Q: The target is a recombinase family protein from Bacilli: MIIAYARVSSTDQNVERQIEALKKHGAEKIFVEKKSGVSAIHREEFNHALSFVREGDFFMVEAIDRLGRNYGEVIQTVHTLKEKQVGLMVTSVPLLSEPIGDPL

The starting binder is a nanobody, numbered sequentially: EVQLLESGGGLVQPGGSLRLSCAASGRTSSITDMAWFRQAPGKERELVSEILIFGTTYYADSVKGRFTISRDNSKNTLYLQMNSLKPEDTAVYYCNADYDTDEISRDYWGQGTLVTVSS

A model of the two together, with the target as the first chain:
């Protein structure tokens, strides 16, 4: 199953277009995290998406930046996906817009 | 905690150019993504361009090829170079910054700068 995570600033026309772009790349379920002026649990939808994915699934994001705030967090996310035997897809990078994770 | 101040707007003829700046101040070390939005009279605010923390950029189809987003992290400043301006680019342009710590995930908005493209 291809599960996507998106992080958007607000509900606007760009939100719908981002969702449609992810669906075009094969996303079957999309977790959406909205930036808001109200503080909430840090990356709540991101953590839900990571908990949702299982062995044989693919985790899709538009850019590496969605996986973490720095290289350390990105590496940790990739490691978590590898431990769960979940593939990674990054649609903004042509070589990574196809499923990857085996043999990662 | 973060303040954003746009500048560089003004009146320009079709085909002209403008460069917008957005200076960030306050607790800027936790700023991640930055973006430009615009709102024309009677329309909804729309995303113009976005630059992510690792440098990935996005452009709305209506500005692709004419606008260039960039950021200077040493100055905490976001830029939008606008070339080949058209009357439909007339809007208030807003700076947006995503702020993300272990405890807080929110965004901040500037007050906007007016761009008018008219003969």

All structures here, and all verdicts on whether binding rises, falls or stays level, are computed rather than measured.

If we swap in the Phe54Trp/Asp100Gln variant, is the binder predicted to hold the target any differently?

A: Yes, it loses hold in the prediction. The binder's Phe54, in CDR2, rests against target Ile64, Asp65, Asn70, Tyr71 and Val74. Its Asp100, in CDR3, forms a salt bridge with target Arg7 and hydrogen bonds with His42 and Arg69. The variant cannot be placed reliably, and neither substitution can be blamed alone.

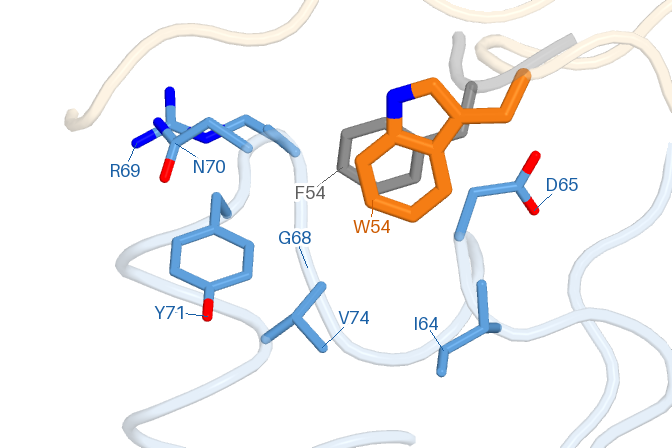
Phe54Trp near target Ile64, Asp65, Tyr71 and Val74, with the old side chain gray, the new one orange and target residues blue. These views use one predicted model apiece and draw its polar contacts as dashes; the description keeps to bonds found in a majority of the models.

Q: Is Asp100Ser/Asp102Val expected to gain affinity?

A: No, predicted affinity falls sharply. These CDR3 aspartates form salt bridges with target Arg7 and Arg69, respectively. Small serine and nonpolar valine can make neither, which may outweigh removing a like charge near target Glu73. With no dependable pose, that remains an inference.

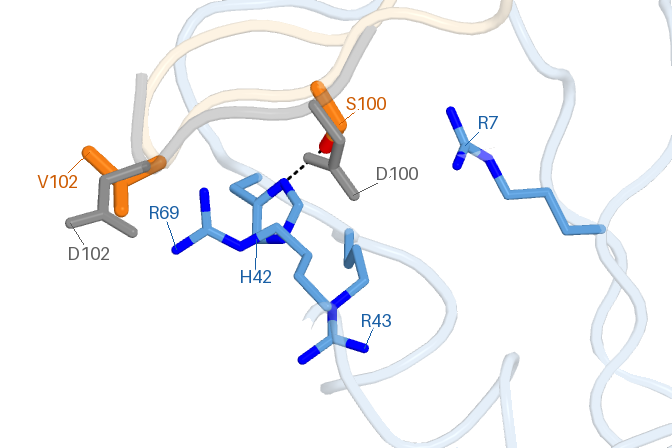
Asp100Ser/Asp102Val with target Arg7, His42, Arg43 and Arg69.

Q: Does Phe54Lys make a better or a worse binder in the model?

A: A worse predicted binder, with no convincing placement. A flexible, charged chain replaces the ring that lies against target Ile64, Tyr71 and Val74. Lysine probably suits that nonpolar patch poorly, even with the target's acidic Asp65 nearby.

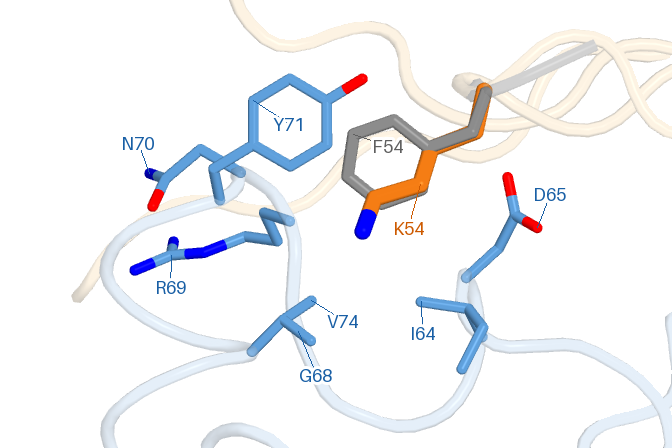
Phe54Lys laid onto the earlier design's pose, near target Ile64, Asp65, Tyr71 and Val74.

Q: Does Phe54Trp/Tyr58Glu change the predicted hold?

A: Yes, the modelled hold weakens. The binder's Tyr58, in CDR2, lies against Arg17 on a target helix and hydrogen bonds to it. Glutamate could in principle pair with that arginine, but it gives up the ring's broad surface, while position 54 gets bulkier. The pose is too uncertain to show which matters.

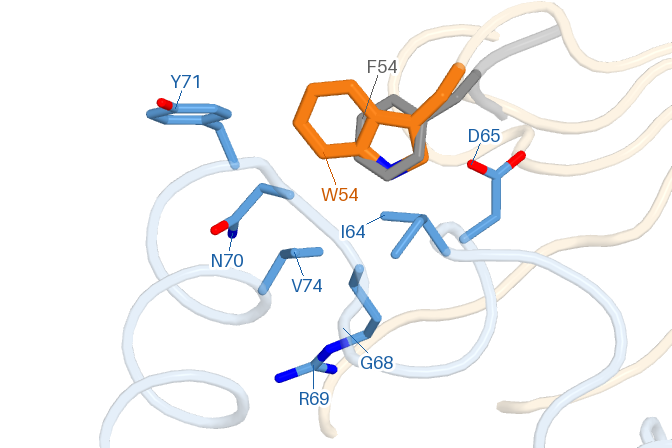
The Phe54Trp substitution of this variant, near target Ile64, Asp65, Tyr71 and Val74.

Q: Does Asp98Pro/Asp107Ser raise computed affinity?

A: No, computed affinity drops a long way. In CDR3, Asp98 forms a salt bridge with target Arg7 and touches Lys35, while Asp107 pairs backbone to backbone with target Ser36. Proline restricts the backbone and lacks an amide hydrogen, so it may distort the loop, but there is no trustworthy pose and serine could contribute.

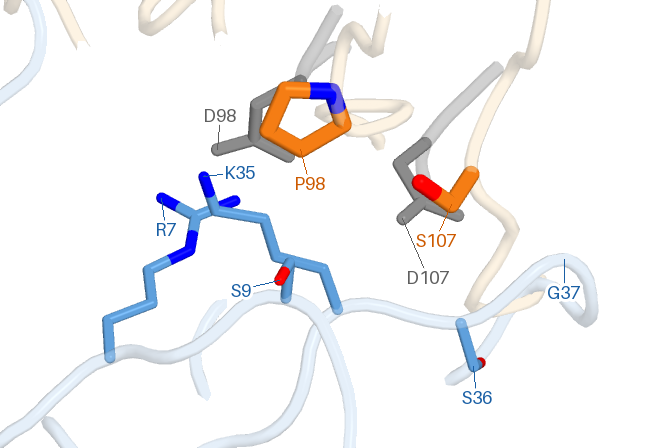
Asp98Pro/Asp107Ser laid onto the earlier design's pose, near target Arg7, Lys35 and Ser36.

Q: How would you assess Phe54Tyr: better or worse?

A: Worse, by prediction, and without a settled pose. Tyrosine only adds a hydroxyl to the binder's ring. That suggests the site by target Ile64, Tyr71 and Val74 has little room at the ring's tip, or no partner for a buried polar group.

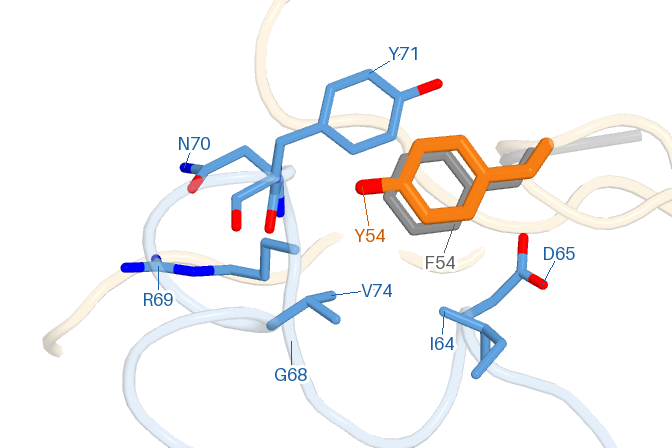
Phe54Tyr among target Ile64, Asn70, Tyr71 and Val74.

Q: With Asp98Phe swapped in, does the binder hold on any differently?

A: Not really; the predicted hold is about the same. The salt bridge to target Arg7 goes, but the new ring lies against Arg7 and Lys35, whose long side chains offer nonpolar surface. The binder's Asp33 picks up a salt bridge to Arg7, while its Ser105 loses a hydrogen bond there. These exchanges appear to cancel, and the starting design remains the incumbent.

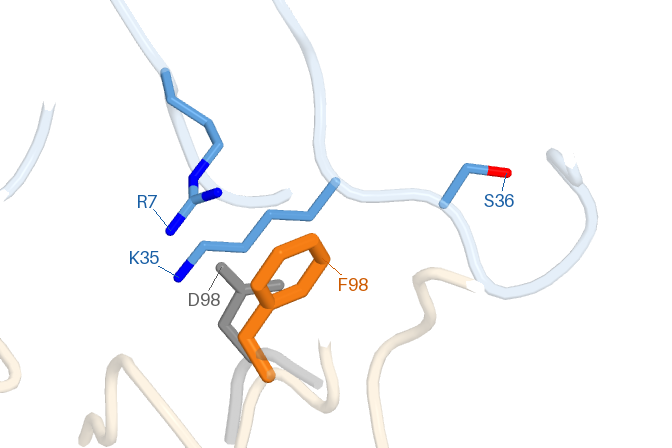
Asp98Phe beside target Arg7, Lys35 and Ser36.

Q: Is Phe54Trp/Tyr99Trp a predicted gain in affinity?

A: No, it reduces predicted affinity and leaves the placement uncertain. The binder's Tyr99, in CDR3, has no consistent target contact to lose. Three weaker variants now share Trp54, hinting that its double ring is too large, although it is always accompanied by another substitution.

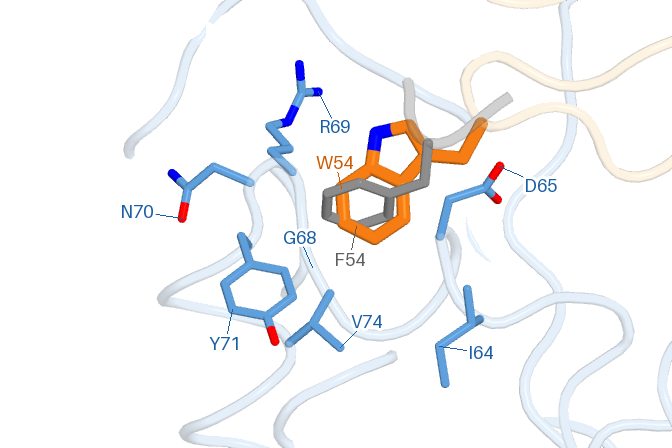
Phe54Trp, one of this variant's two substitutions, with target Ile64, Asn70, Tyr71 and Val74.

Q: Is the binder better or worse for Asp33Ile/Ser105Asn?

A: It is modelled as worse. Asp33, in CDR1, forms salt bridges with target Lys35 and Arg66, and Ser105, in CDR3, hydrogen bonds to target Arg7. Isoleucine cannot balance those two positive charges, a plausible cost, but no reliable pose emerges and the asparagine's share is unknown.

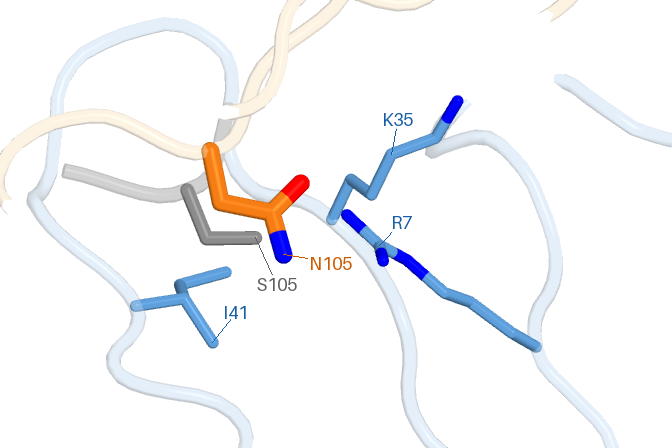
Ser105Asn near target Arg7, Lys35 and Ile41.

Q: If we swap in Leu52Tyr, does the expected hold change?

A: Yes, it is expected to hold on better. Leu52, in CDR2, touches only target Asp65. Tyrosine spreads across Glu62, Ala63, Asp65 and Arg66 and hydrogen bonds to Glu62. A broad ring with a polar tip seems well matched to this charged surface, where a target loop enters a helix. This variant becomes the incumbent.

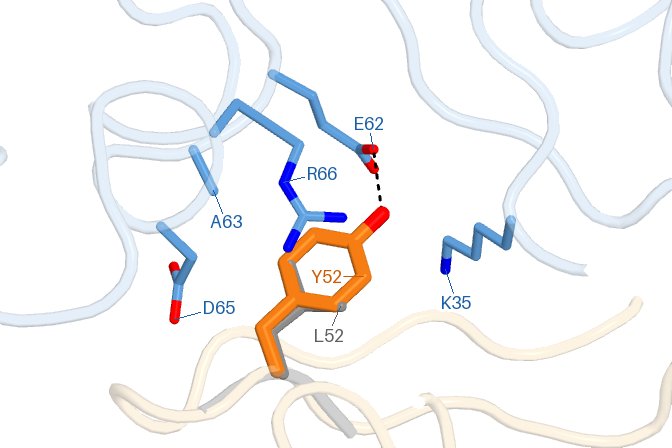
Leu52Tyr with target Glu62, Ala63, Asp65 and Arg66.

Q: On that background, is Asp100Gln a gain-of-affinity substitution?

A: Yes, predicted affinity improves. Position 100 gives up its salt bridge to target Arg7 and its hydrogen bond to His42, but glutamine lies against Arg7, His42 and Arg69 and keeps the backbone bond to Arg69. Elsewhere, binder Glu103 gains a backbone bond with target His42, binder Asp33 settles against Lys35, and framework Phe37 meets Ser9. The longer, neutral side chain may let CDR3 seat more fully. Gln100 joins Tyr52 in the incumbent.

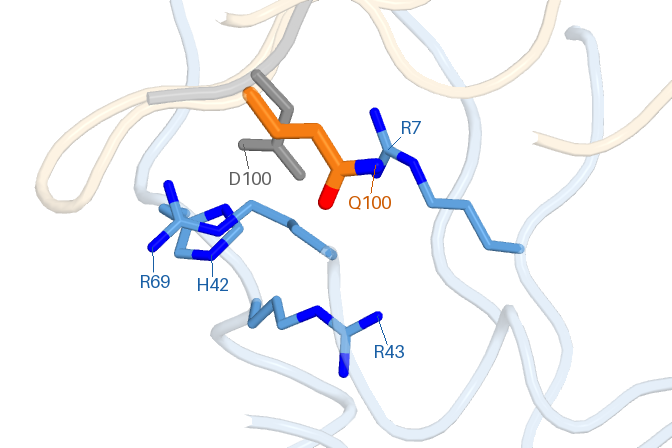
Asp100Gln with target Arg7, His42, Arg43 and Arg69.

Q: Does the reversal Tyr52Leu give a better or a worse binder?

A: A worse one, the prediction says. Leucine still touches target Asp65 and Arg66 but loses Ala63 and Glu62, including the hydrogen bond. Binder Asp33 also stops packing against target Lys35, and binder Ser105 loses a hydrogen bond to His42. Tyrosine's reach appears to matter with Gln100 present too, so it stays.

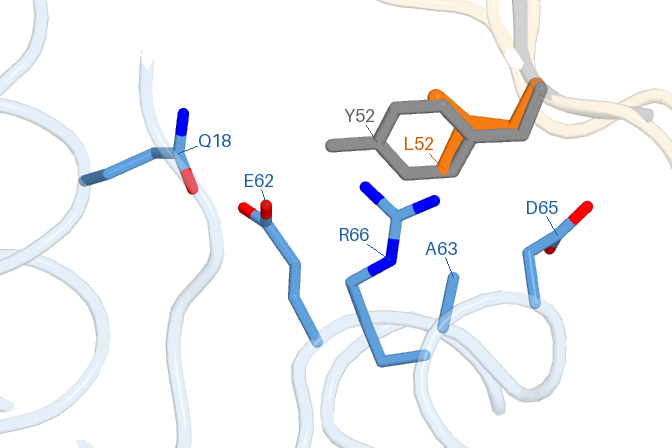
Tyr52Leu near target Glu62, Ala63, Asp65 and Arg66.

Q: Does the Ser105Ala/Asp107Thr variant hold the target any differently?

A: Yes, the computed hold is stronger. Ala105 keeps the backbone bond to target Ala40 and drops serine's bond to His42, which binder Gln100 now hydrogen bonds instead. Thr107 retains the contacts with target Lys35, Ser36 and Gly37, and adds packing on Ser36 and another hydrogen bond to its backbone. Threonine's hydroxyl and methyl plausibly suit this exposed loop, though the credit belongs to the pair. Both enter the incumbent.

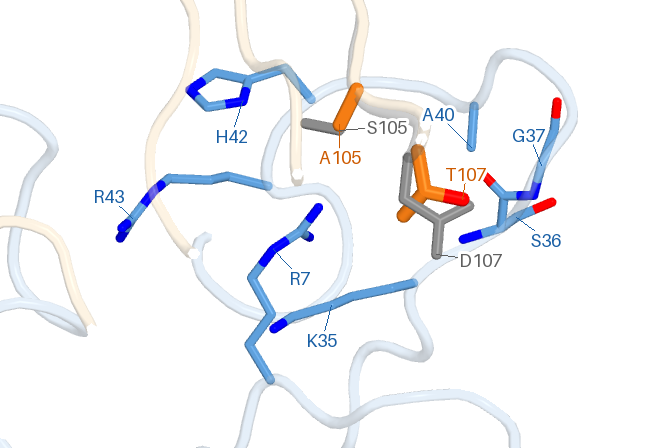
Ser105Ala/Asp107Thr with target Lys35, Ser36, Gly37, Ala40 and His42.

Q: Does Ile53Val increase modelled affinity?

A: No, modelled affinity is essentially unchanged. Either residue at this CDR2 position touches target Asp65 and bonds to it through the backbone, so isoleucine's extra carbon seems dispensable. Binder Thr56 gains a hydrogen bond to Asp65 without evident benefit. The incumbent keeps Ile53.

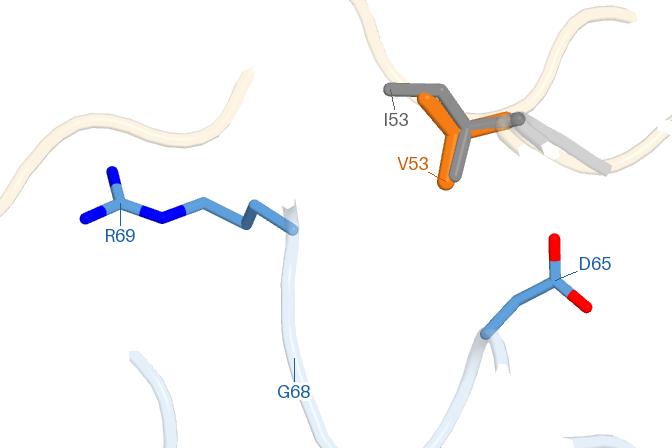
Ile53Val beside target Asp65, Gly68 and Arg69.

Q: Could you assess whether Asp98Ser makes the binder better or worse?

A: It makes a worse predicted binder. Serine loses the salt bridge and only grazes target Arg7 and Lys35, and binder Gln100 loses its hydrogen bond to His42. Since phenylalanine is tolerated here in the starting design, the position seems to need either charge or bulk, and serine offers neither.

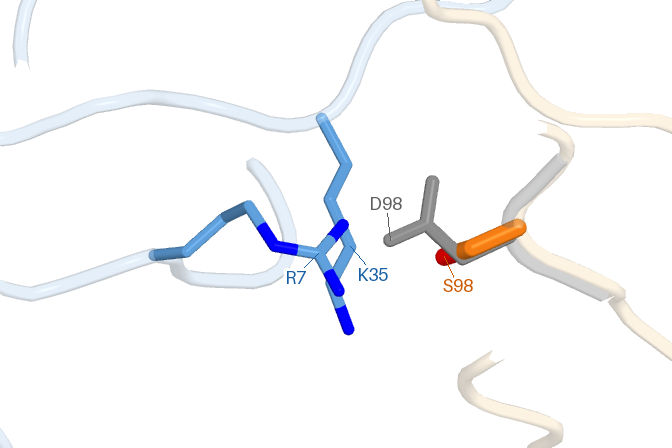
Asp98Ser next to target Arg7 and Lys35.

Q: What happens to the predicted hold with Tyr52Thr/Arg106Leu?

A: It is predicted to loosen greatly, leaving no credible pose. Threonine is probably too short to span target Glu62 through Arg66 as tyrosine does. Leucine's side chain cannot replace the hydrogen bond from CDR3's Arg106 to the backbone of target Gly37. Either loss, or both, could be responsible.

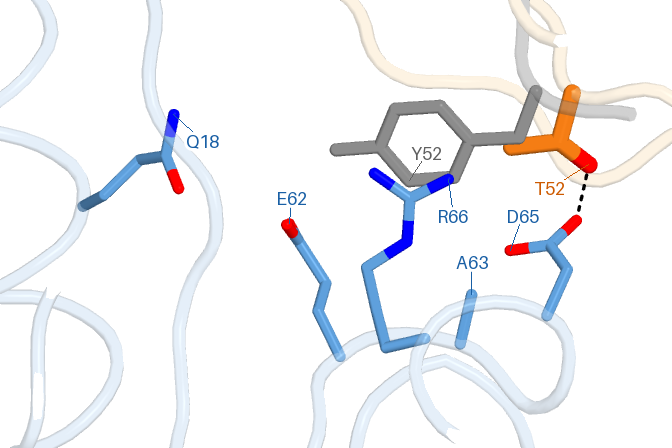
Tyr52Thr near target Glu62, Ala63, Asp65 and Arg66.

Q: Is Tyr52Asn/Asp98Pro expected to improve affinity?

A: No, expected affinity is much lower, and the placement is unresolved. Asparagine is polar but lacks tyrosine's surface and reach toward target Glu62. Proline removes the salt bridge to target Arg7 and may bend CDR3. Both variants with Pro98 fare badly, though neither isolates it.

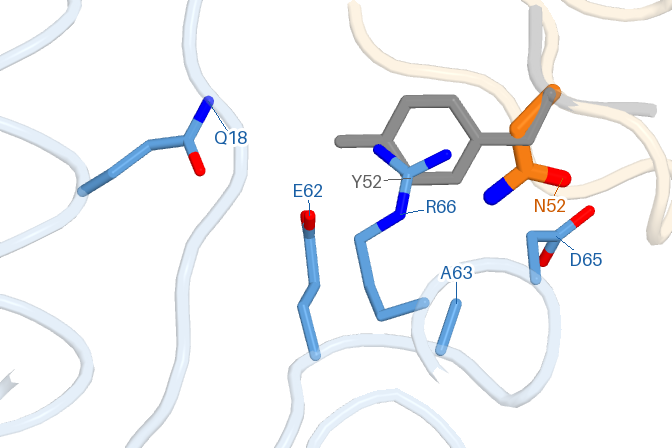
Tyr52Asn laid onto the earlier design's pose, near target Glu62, Ala63, Asp65 and Arg66.

Q: Better or worse with Phe54Leu/Thr56Ile?

A: Far worse in the model, with no firm pose. The incumbent's Phe54 lies against target Ile64, Asp65, Asn70 and Val74, and its Thr56, also in CDR2, touches Ala63. Both replacements are hydrophobic, so being nonpolar is apparently not enough. Leucine may miss the flat ring's fit, or isoleucine may crowd Ala63.

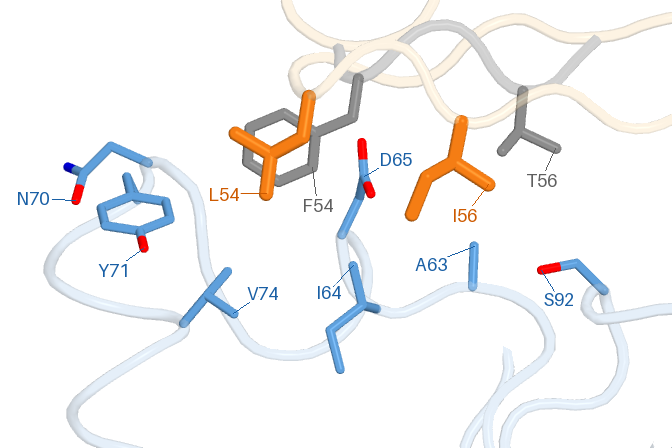
Phe54Leu/Thr56Ile with target Ala63, Ile64, Asp65, Asn70 and Val74.

Q: If we swap in Phe54Arg/Asp102Asn, does the hold differ?

A: Yes, the binder is predicted to lose much of its hold. Arginine, like lysine, brings a charge to the patch by target Ile64 and Val74, and asparagine gives up the salt bridge to target Arg69. Both are plausible costs, but the variant has no reliable placement and their shares are unknown.

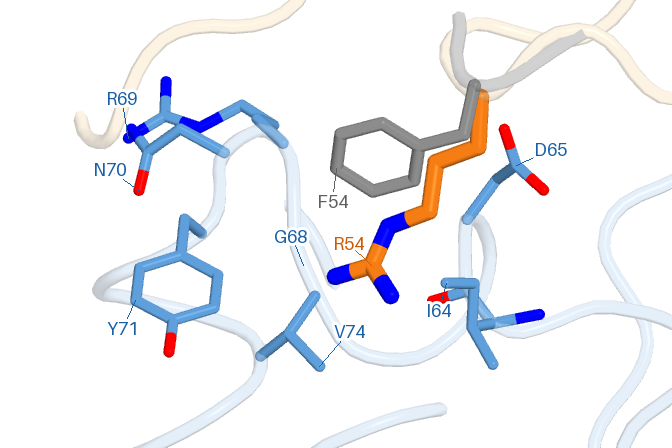
Phe54Arg laid onto the earlier design's pose, near target Ile64, Asp65, Asn70 and Val74.

Q: Which design comes out best overall?

A: The one carrying Leu52Tyr/Asp100Gln/Ser105Ala/Asp107Thr. It is predicted to bind far better than the start, with moderate confidence in the modelled interface.

Its sequence is: EVQLLESGGGLVQPGGSLRLSCAASGRTSSITDMAWFRQAPGKERELVSEIYIFGTTYYADSVKGRFTISRDNSKNTLYLQMNSLKPEDTAVYYCNADYQTDEIARTYWGQGTLVTVSS

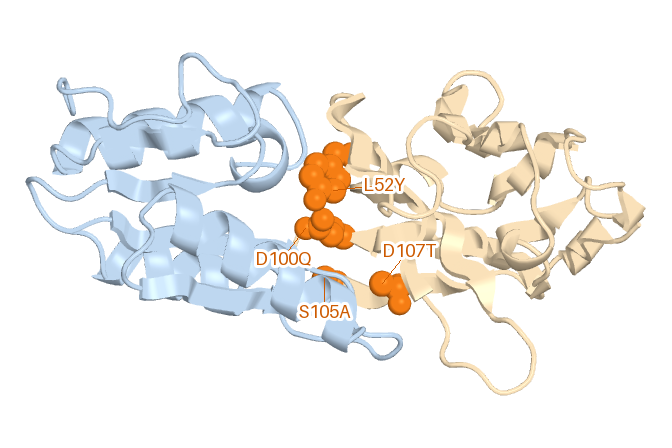
The whole final complex, with the target pale blue, the binder pale orange and the side chains that differ from the start as orange spheres.

Q: What does this target want from a binder?

A: In CDR2, the predictions favor two aromatic residues: Tyr52, covering target Glu62, Ala63, Asp65 and Arg66, and Phe54, against target Ile64 and Val74. Position 53 accepts isoleucine or valine.

In CDR3, they favor neutral Gln100 among target Arg7, His42 and Arg69, and the Ala105/Thr107 pair along the target loop from Lys35 to Ala40. Position 98 does best with aspartate or a broad ring against target Arg7 and Lys35.

The best design also keeps binder Asp33 and Glu50 paired with target Lys35, Asp102 with Arg69, Tyr58 on Arg17 and Arg106 bonded to Gly37. None of these is varied alone, so their individual worth is less certain.

The predictions argue against replacing Phe54, shrinking Tyr52 or putting serine at 98. More tentatively, they argue against proline at 98 and against removing the charge from Asp33 or Asp102.